Q: What is the target?

A: It is a peptidase S24/S26A/S26B/S26C domain-containing protein from unclassified Oscillospiraceae, possibly just one domain of it. The site combines a helix with neighbouring strands and loops.

Q: Here are the starting sequences.

Target: MVKAIPTDEYFSLVREQLSVQGKAFVRVTGNSMQPLLYHLRDGAVIVPPAKIRVGDIVLYDRQNGRFALHRVIWKGKTSFKMAGDNQYYIDKNLNYDQIVGVVSEIERKGKRISCNSFGLRLYSFWVIVITGPRIFIHKAAAKIKSIMFHSGGKAKKGDQ

Minibinder, 77 residues: GPIFTAEDRREIMERLKAQGKPLSPEEQALIQELSAEFEERVKQGPPTVEELRRAVRFNRITPPFNPNFQVVFWVKV

Predicted structure:
């Protein structure tokens, strides 16, 4: 039996904090929300989930011992999709019941900015628009680089 | 360093002396001291589950009169 303690209790503490004060602060670790939110520099205030909107950033319980803090890019009747702003894949078929909270403010470079501000609403619109093209370009560039590495390997062989 | 202890600062000063509604200066000082302790601790790295449990419990006892305190959770992406 897996030890039931650190991961499950961590998630229950986040939920308890939300119930106690109606908000919780999360420190971002990792790079998936760049350039908006940087590893250890920035964070976000989450509030209990309500009706989510495309463009919202959500704290999602993957139910595999991990949270994700990513942007809603599409919502359907029974499921939604999200992606990190700097992520090169889309999380699909996500369950609304697994949303732990929604970001109401970010703390960026020590300053709190409402997610309802005009600047962040405009930023989120553009991020959503460029999500598909950004992923496509990234995958195309990786394929081109792989082809060039294979050709370069032949050149080195010729030096013998 | 340790988060709170000394019997969680004597059970957070006997539950802020049985919830007197204007907090005494002593109670206010304790709240500020414990808040600062947690803020300094989280600068050093991610808090443990035990430290978070104590911070959330502190938040439960010190109701909305301490708006500047925040429990800091670390989210891996």

How do they fit together?

A: The binder's second helix lies against the target's helix around Tyr10, Leu13 and Glu16, while its C-terminal strand pairs with the target's strand from Phe25 to Thr29. All structures and binding effects here are computed, not measured.

Q: Would Arg60Tyr + Phe73Met in the binder be worth keeping?

A: No, predicted binding declines sharply. Arg60 forms a salt bridge with the target's Glu16, and Phe73 nestles among the target's Tyr10, Leu13, Val14, Gln17 and Ala24. The mutant gives up both a charge and a ring, but has no reliable bound model to show which matters more.

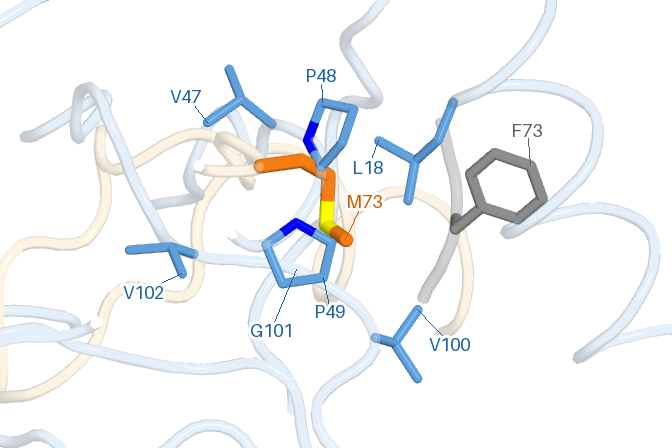
Phe73Met overlaid on the earlier pose, with the old side chain gray, the new one orange, and target residues including Leu18, Val47 and Val100 blue. Only one of the repeated predictions is pictured each time, with dashes for its possible hydrogen bonds; some don't hold up in repeat predictions, and the text doesn't count them.

Q: Does Val49Ala + Arg53Glu bind more tightly than the starting design?

A: No, far less tightly in the prediction, with no dependable placement. Val49 rests on the target's Glu9 and Tyr10, and Arg53 forms a salt bridge with that Glu9. Alanine offers less surface, and glutamate could turn attraction into repulsion.

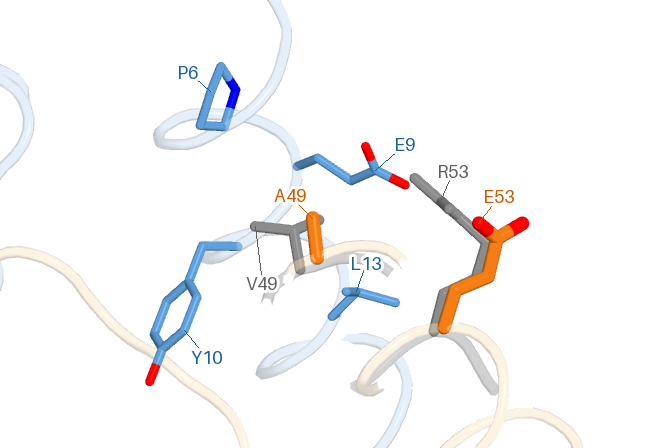
Val49Ala + Arg53Glu overlaid on the earlier pose, near the target's Glu9, Tyr10 and Leu13.

Q: If the binder carried Leu52Ala + Pro63Asn, would binding get stronger?

A: Yes, it is predicted to, and this becomes the best design so far. Ala52 gives up leucine's contact with the target's Tyr10, but Asn63 reaches the target's Val20, where proline had no steady contact. The target's Gln21 trades its hydrogen bond with the binder's Asn59 for bonds to the backbone of binder Pro67 and Phe69. Removing proline may let that loop settle differently.

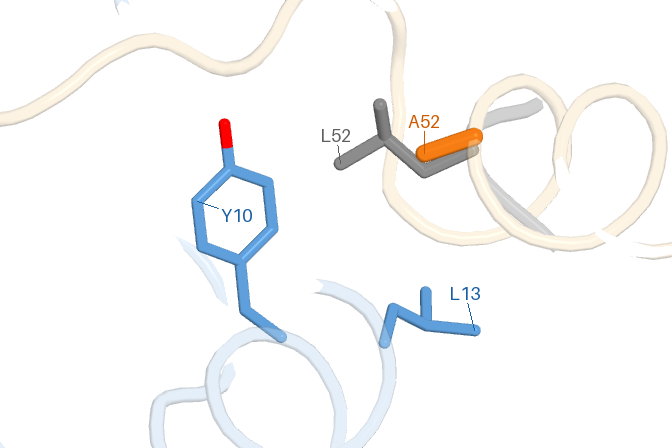
Leu52Ala beside the target's Tyr10 and Leu13.

Q: How would Asn63Tyr + Phe69Trp change the interaction?

A: It is expected to weaken it. Tyr63 shifts from the target's Val20 to Gln21, and the loop's backbone bonds to Gln21 disappear. The larger rings may disturb the loop.

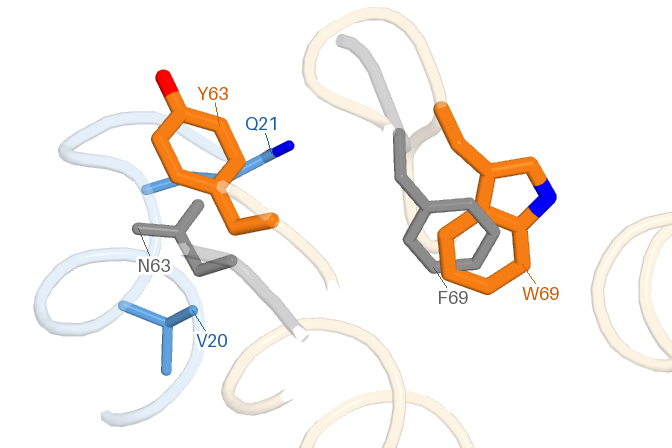
Asn63Tyr + Phe69Trp near the target's Val20 and Gln21.

Q: Would Val49Lys + Asn59Glu be worth adopting?

A: No, predicted binding falls steeply, and the binder finds no convincing position. Lysine puts a charge where valine sits against the target's Tyr10, and glutamate replaces an amide hydrogen-bonded to the target's Gln17. Either could be responsible.

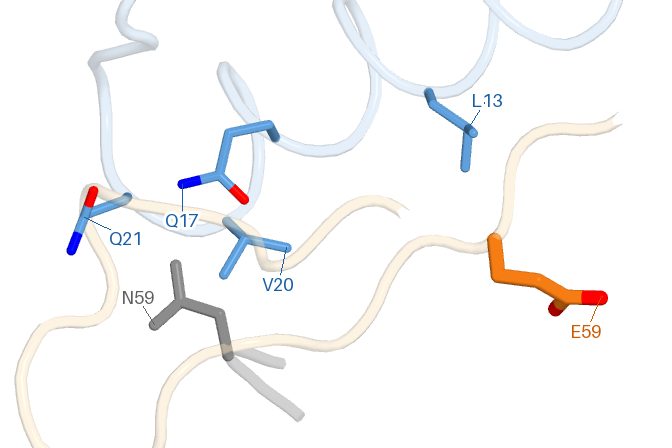
Asn59Glu overlaid on the earlier pose, near the target's Gln17, Val20 and Gln21.

Q: Does Arg60His + Val72Pro bind more tightly than the best design so far?

A: No, less tightly, by prediction. His60 still touches the target's Val20 but loses the salt bridge to Glu16, probably being too short and mostly uncharged. Pro72 keeps valine's contact with the target's Phe25, while hydrogen bonds to the target's Gln17 and Gln21 vanish.

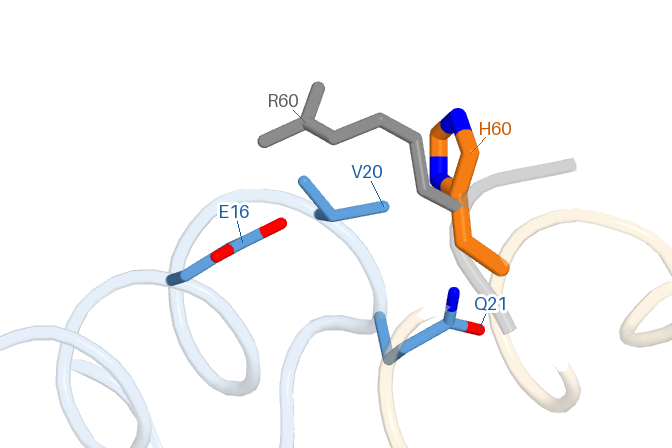
Arg60His with the target's Glu16, Val20 and Gln21.

Q: With Arg53Leu + Arg60Met, would binding get stronger?

A: No, it is predicted to weaken greatly. Leu53 still lies on the target's Leu13, and Met60 on the target's Val20, but the salt bridge to Glu16 is gone. Hydrophobic contact seems a poor replacement for positive charge along this acidic helix.

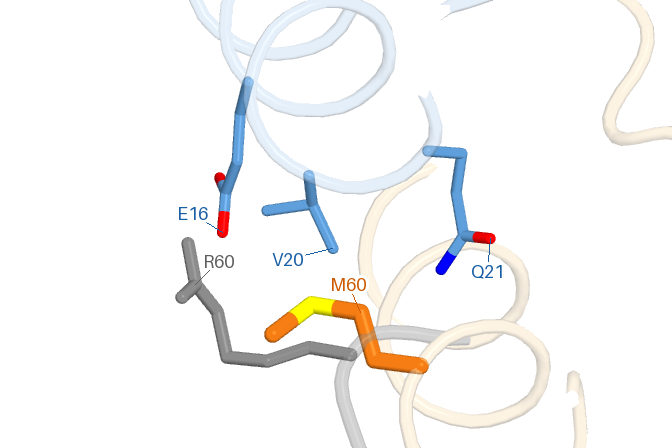
Arg60Met with the target's Glu16, Val20 and Gln21.

Q: What would Arg53Leu + Lys76His do to the interaction?

A: It would weaken it severely in the prediction, leaving no trustworthy bound structure. Lys76 bonds to the target's Thr29 through its backbone, which histidine could also do. That casts suspicion on losing Arg53, without proving it.

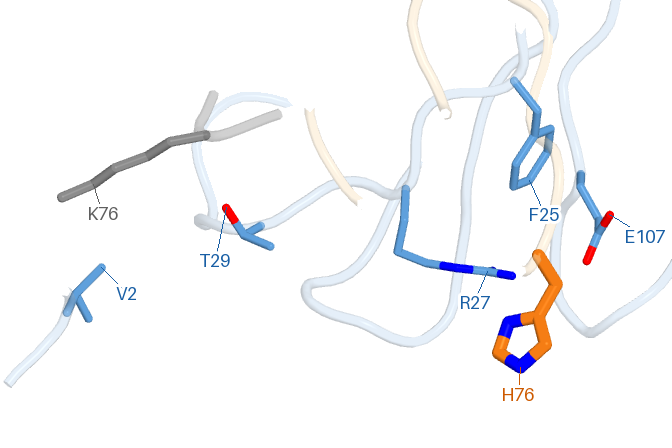
Lys76His overlaid on the earlier pose, near the target's Phe25, Arg27 and Thr29.

Q: Would Arg53Gln + Phe69Met be worth keeping?

A: No, computed binding declines. Gln53 keeps the contact with the target's Leu13, and Met69 the backbone bond to the target's Gln21. Only the contact between the binder's Val56 and that Leu13 goes, so the contacts explain little.

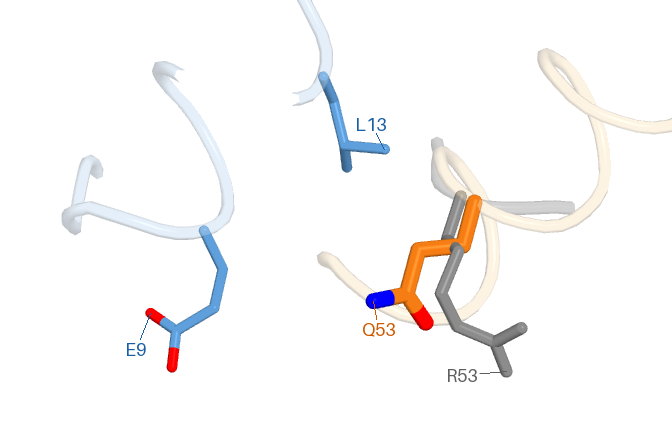
Arg53Gln beside the target's Glu9 and Leu13.

Q: Does Arg53Tyr + Asn59Phe bind more tightly than the best design so far?

A: No, it is modelled as binding less tightly. Tyr53 stays on the target's Leu13. Phe59 spreads over the target's Gln17, Val20 and Gln21, but cannot make asparagine's hydrogen bond to Gln17. The binder's Val49 and Val56 also lose contacts, suggesting a poorer fit between the helices.

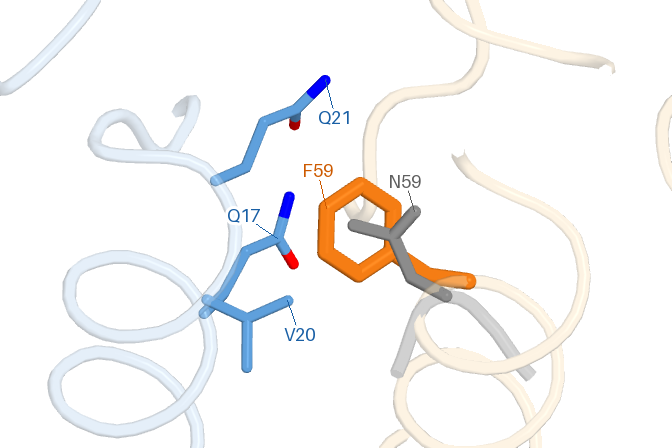
Asn59Phe with the target's Gln17, Val20 and Gln21.

Q: If the binder carried Val72Leu + Val75Ala, would binding strengthen?

A: No, it is expected to weaken instead. Leu72 adds contact with the target's Arg27. Ala75 keeps the strand's hydrogen bonds but no longer reaches the target's Val26, Leu59 and Phe67, probably leaving that hydrophobic pocket underfilled.

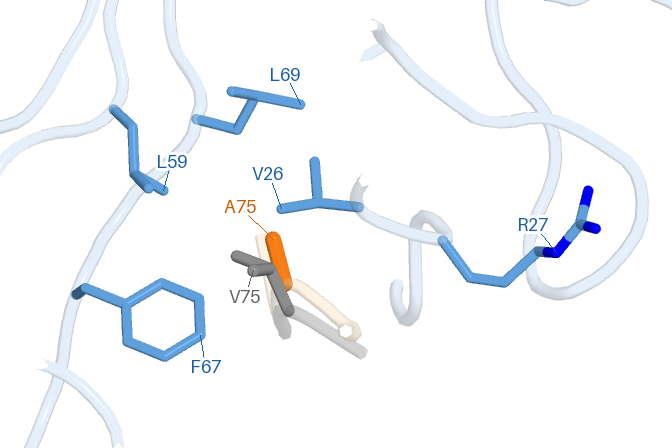
Val75Ala with the target's Val26, Leu59 and Phe67.

Q: How would Ala52Leu + Val56Met + Lys76Glu change the interaction?

A: It is predicted to strengthen it, making this the best design so far. The restored Leu52 covers the target's Tyr10 and Leu13, and Met56 extends valine's reach from the target's Leu13 and Glu16 to Gln17. Glu76 keeps the backbone bond to the target's Thr29. Fuller helix packing plausibly outweighs losing the loop's bonds to the target's Gln21, though the substitutions cannot be credited separately.

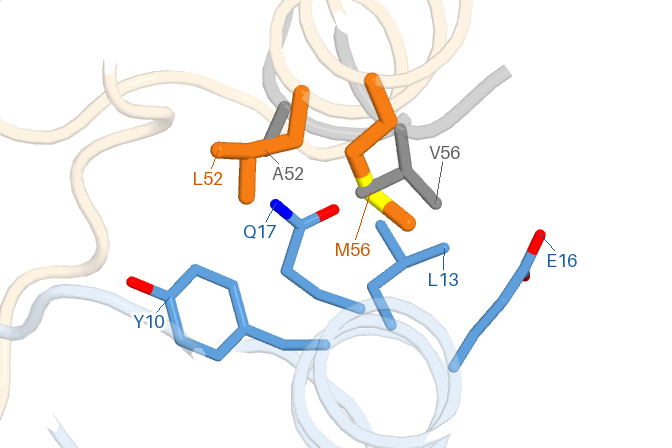
Val56Met + Ala52Leu against the target's Tyr10, Leu13, Glu16 and Gln17.

Q: Would Asn59Gln + Trp74Tyr be worth adopting?

A: Yes, predicted binding improves, and both carry forward into the best design so far. Gln59 preserves the hydrogen bond to the target's Gln17. Tyr74 keeps tryptophan's contacts with the target's Arg27, Thr29 and Leu40, and adds a hydrogen bond to Arg27. That arginine also gains contact with the binder's Val72 and a bond to the backbone of binder Val42, which may contribute.

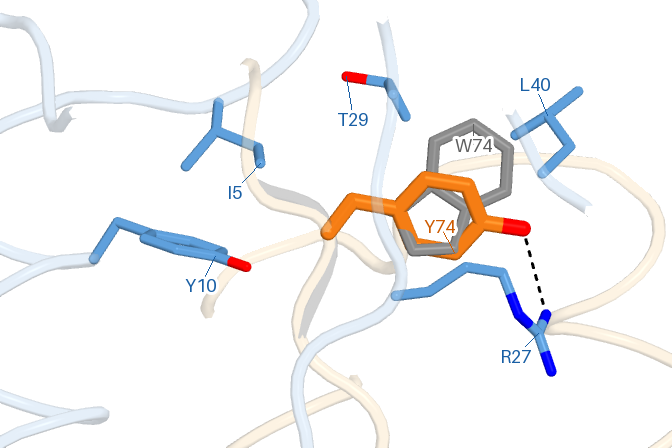
Trp74Tyr with the target's Tyr10, Arg27, Thr29 and Leu40.

Q: Does Arg53Leu + Gln59Tyr bind more tightly than that design?

A: No, much less tightly by prediction, and its placement is uncertain. It removes both the arginine over the target's Leu13 and the amide bonded to the target's Gln17, so the cause is unresolved.

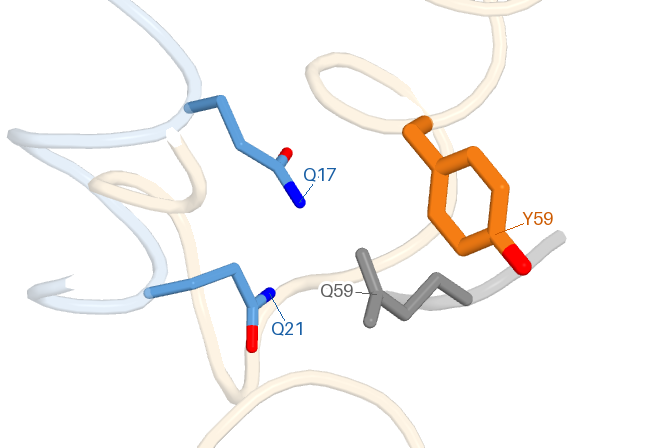
Gln59Tyr overlaid on the earlier pose, near the target's Gln17 and Gln21.

Q: Would binding get stronger with Pro46Leu + Phe73Tyr?

A: No, it is predicted to weaken. Leu46 touches the target's Tyr10 rather than Ile5. Tyr73 keeps phenylalanine's contacts, but hydrogen bonds to the target's Arg27 and Thr29 are lost elsewhere. Accommodating the hydroxyl or losing proline's rigidity could shift the fit.

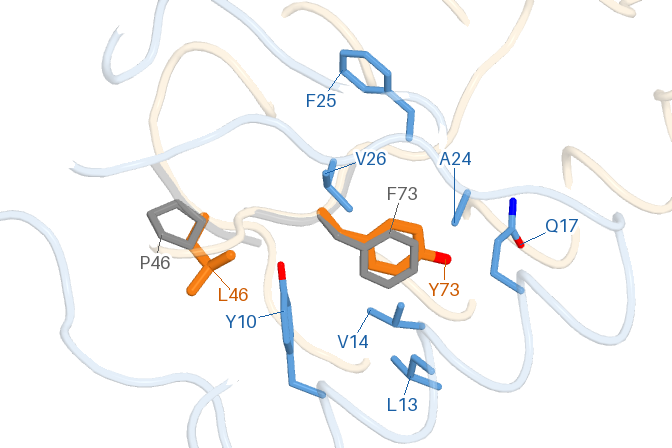
Phe73Tyr + Pro46Leu, with the target's Tyr10, Leu13, Val14 and Ala24.

Q: How would Val71Ala + Phe73Leu affect the interaction?

A: It would weaken it greatly, according to the prediction. Position 71 only grazes the target either way. Leu73 gains the target's Val26 but loses Leu13, Gln17 and Ala24, suggesting that this pocket needs a ring's breadth.

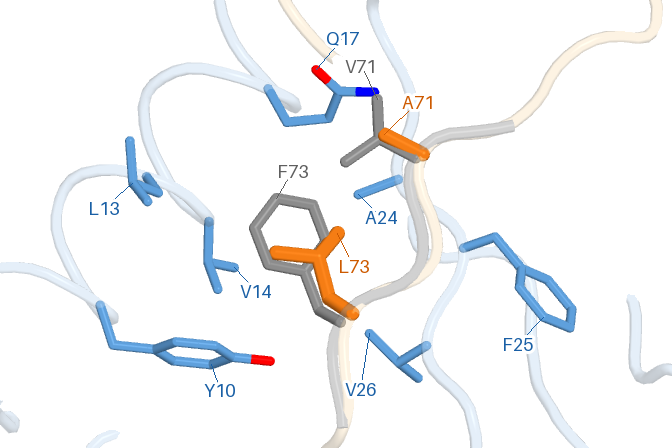
Phe73Leu + Val71Ala, with the target's Leu13, Gln17, Ala24 and Val26.

Q: Would Lys43Leu + Val77Leu be worth keeping?

A: Not especially; predicted binding barely changes, so neither is kept. Position 43 just brushes the target's Arg27 with either side chain. Leu77 occupies much the same place as valine, near the target's Val28, Met33 and Leu69, although neighbouring backbone bonds to the target's Thr29 are lost.

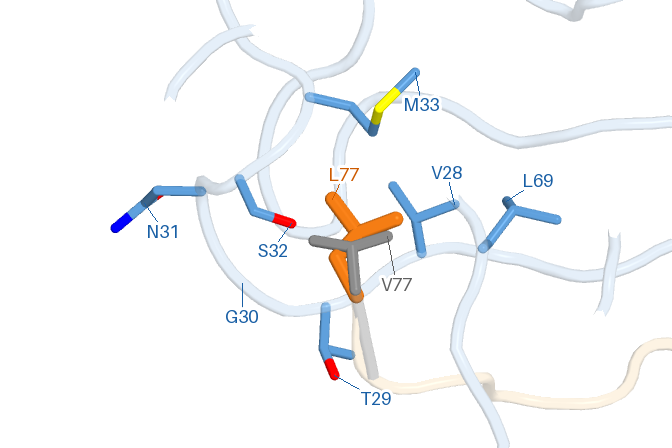
Val77Leu among the target's Val28, Thr29, Met33 and Leu69.

Q: Does Asn63Glu + Phe73Trp bind more tightly than the best design so far?

A: No, about as tightly in the prediction, and it is not adopted. Position 63 remains marginal. Trp73 keeps most of phenylalanine's contacts and hydrogen-bonds to the backbone of the target's Tyr10, but loses Ala24, while the binder's Val75 leaves the target's Phe67. Gains and losses may cancel.

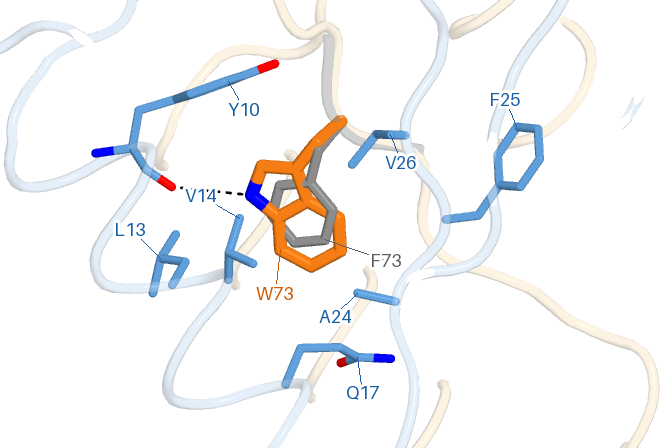
Phe73Trp with the target's Tyr10, Leu13, Val14 and Gln17.

Q: If the binder carried Lys43Arg + Pro47His, would binding get stronger?

A: No, it is expected to weaken. Arg43 loses lysine's faint contact with the target's Arg27, and His47 gains only a faint one with the target's Tyr10. Binder Val42 loses its bond to Arg27, but these small changes offer no clear explanation.

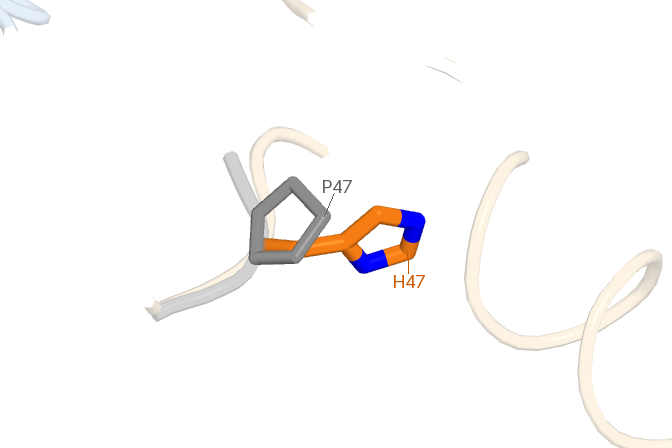
Pro47His, with no target residue close enough to be drawn.

Q: Which design comes out best overall?

A: The one carrying Val56Met + Asn59Gln + Pro63Asn + Trp74Tyr + Lys76Glu relative to the start. It is predicted to bind far better, with a confidently modelled interface.

Its sequence is: GPIFTAEDRREIMERLKAQGKPLSPEEQALIQELSAEFEERVKQGPPTVEELRRAMRFQRITNPFNPNFQVVFYVEV

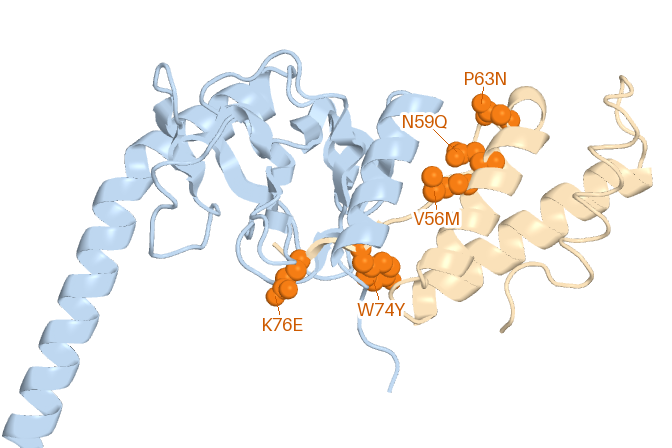
The whole final complex, with the target pale blue, the binder pale orange and side chains that differ from the start as orange spheres.

Q: What does this target want from a binder?

A: The predictions favor a strand paired with the target's Phe25 to Thr29, carrying phenylalanine or possibly tryptophan at binder position 73, tyrosine at 74 beside the target's Arg27, and hydrophobic side chains such as valine at 75 and 77.

On the binder's helix, they favor hydrophobic Val49, Leu52 and Met56 over the target's Tyr10 and Leu13, an amide at 59 for the target's Gln17, and Arg60 for the target's Glu16. They also favor Arg53, although its salt bridge appears only in the starting design.

They argue against replacing either arginine, losing the ring at 73, shrinking 75, or putting an aromatic or acidic residue at 59. Since substitutions always come in combination, each preference is an inference.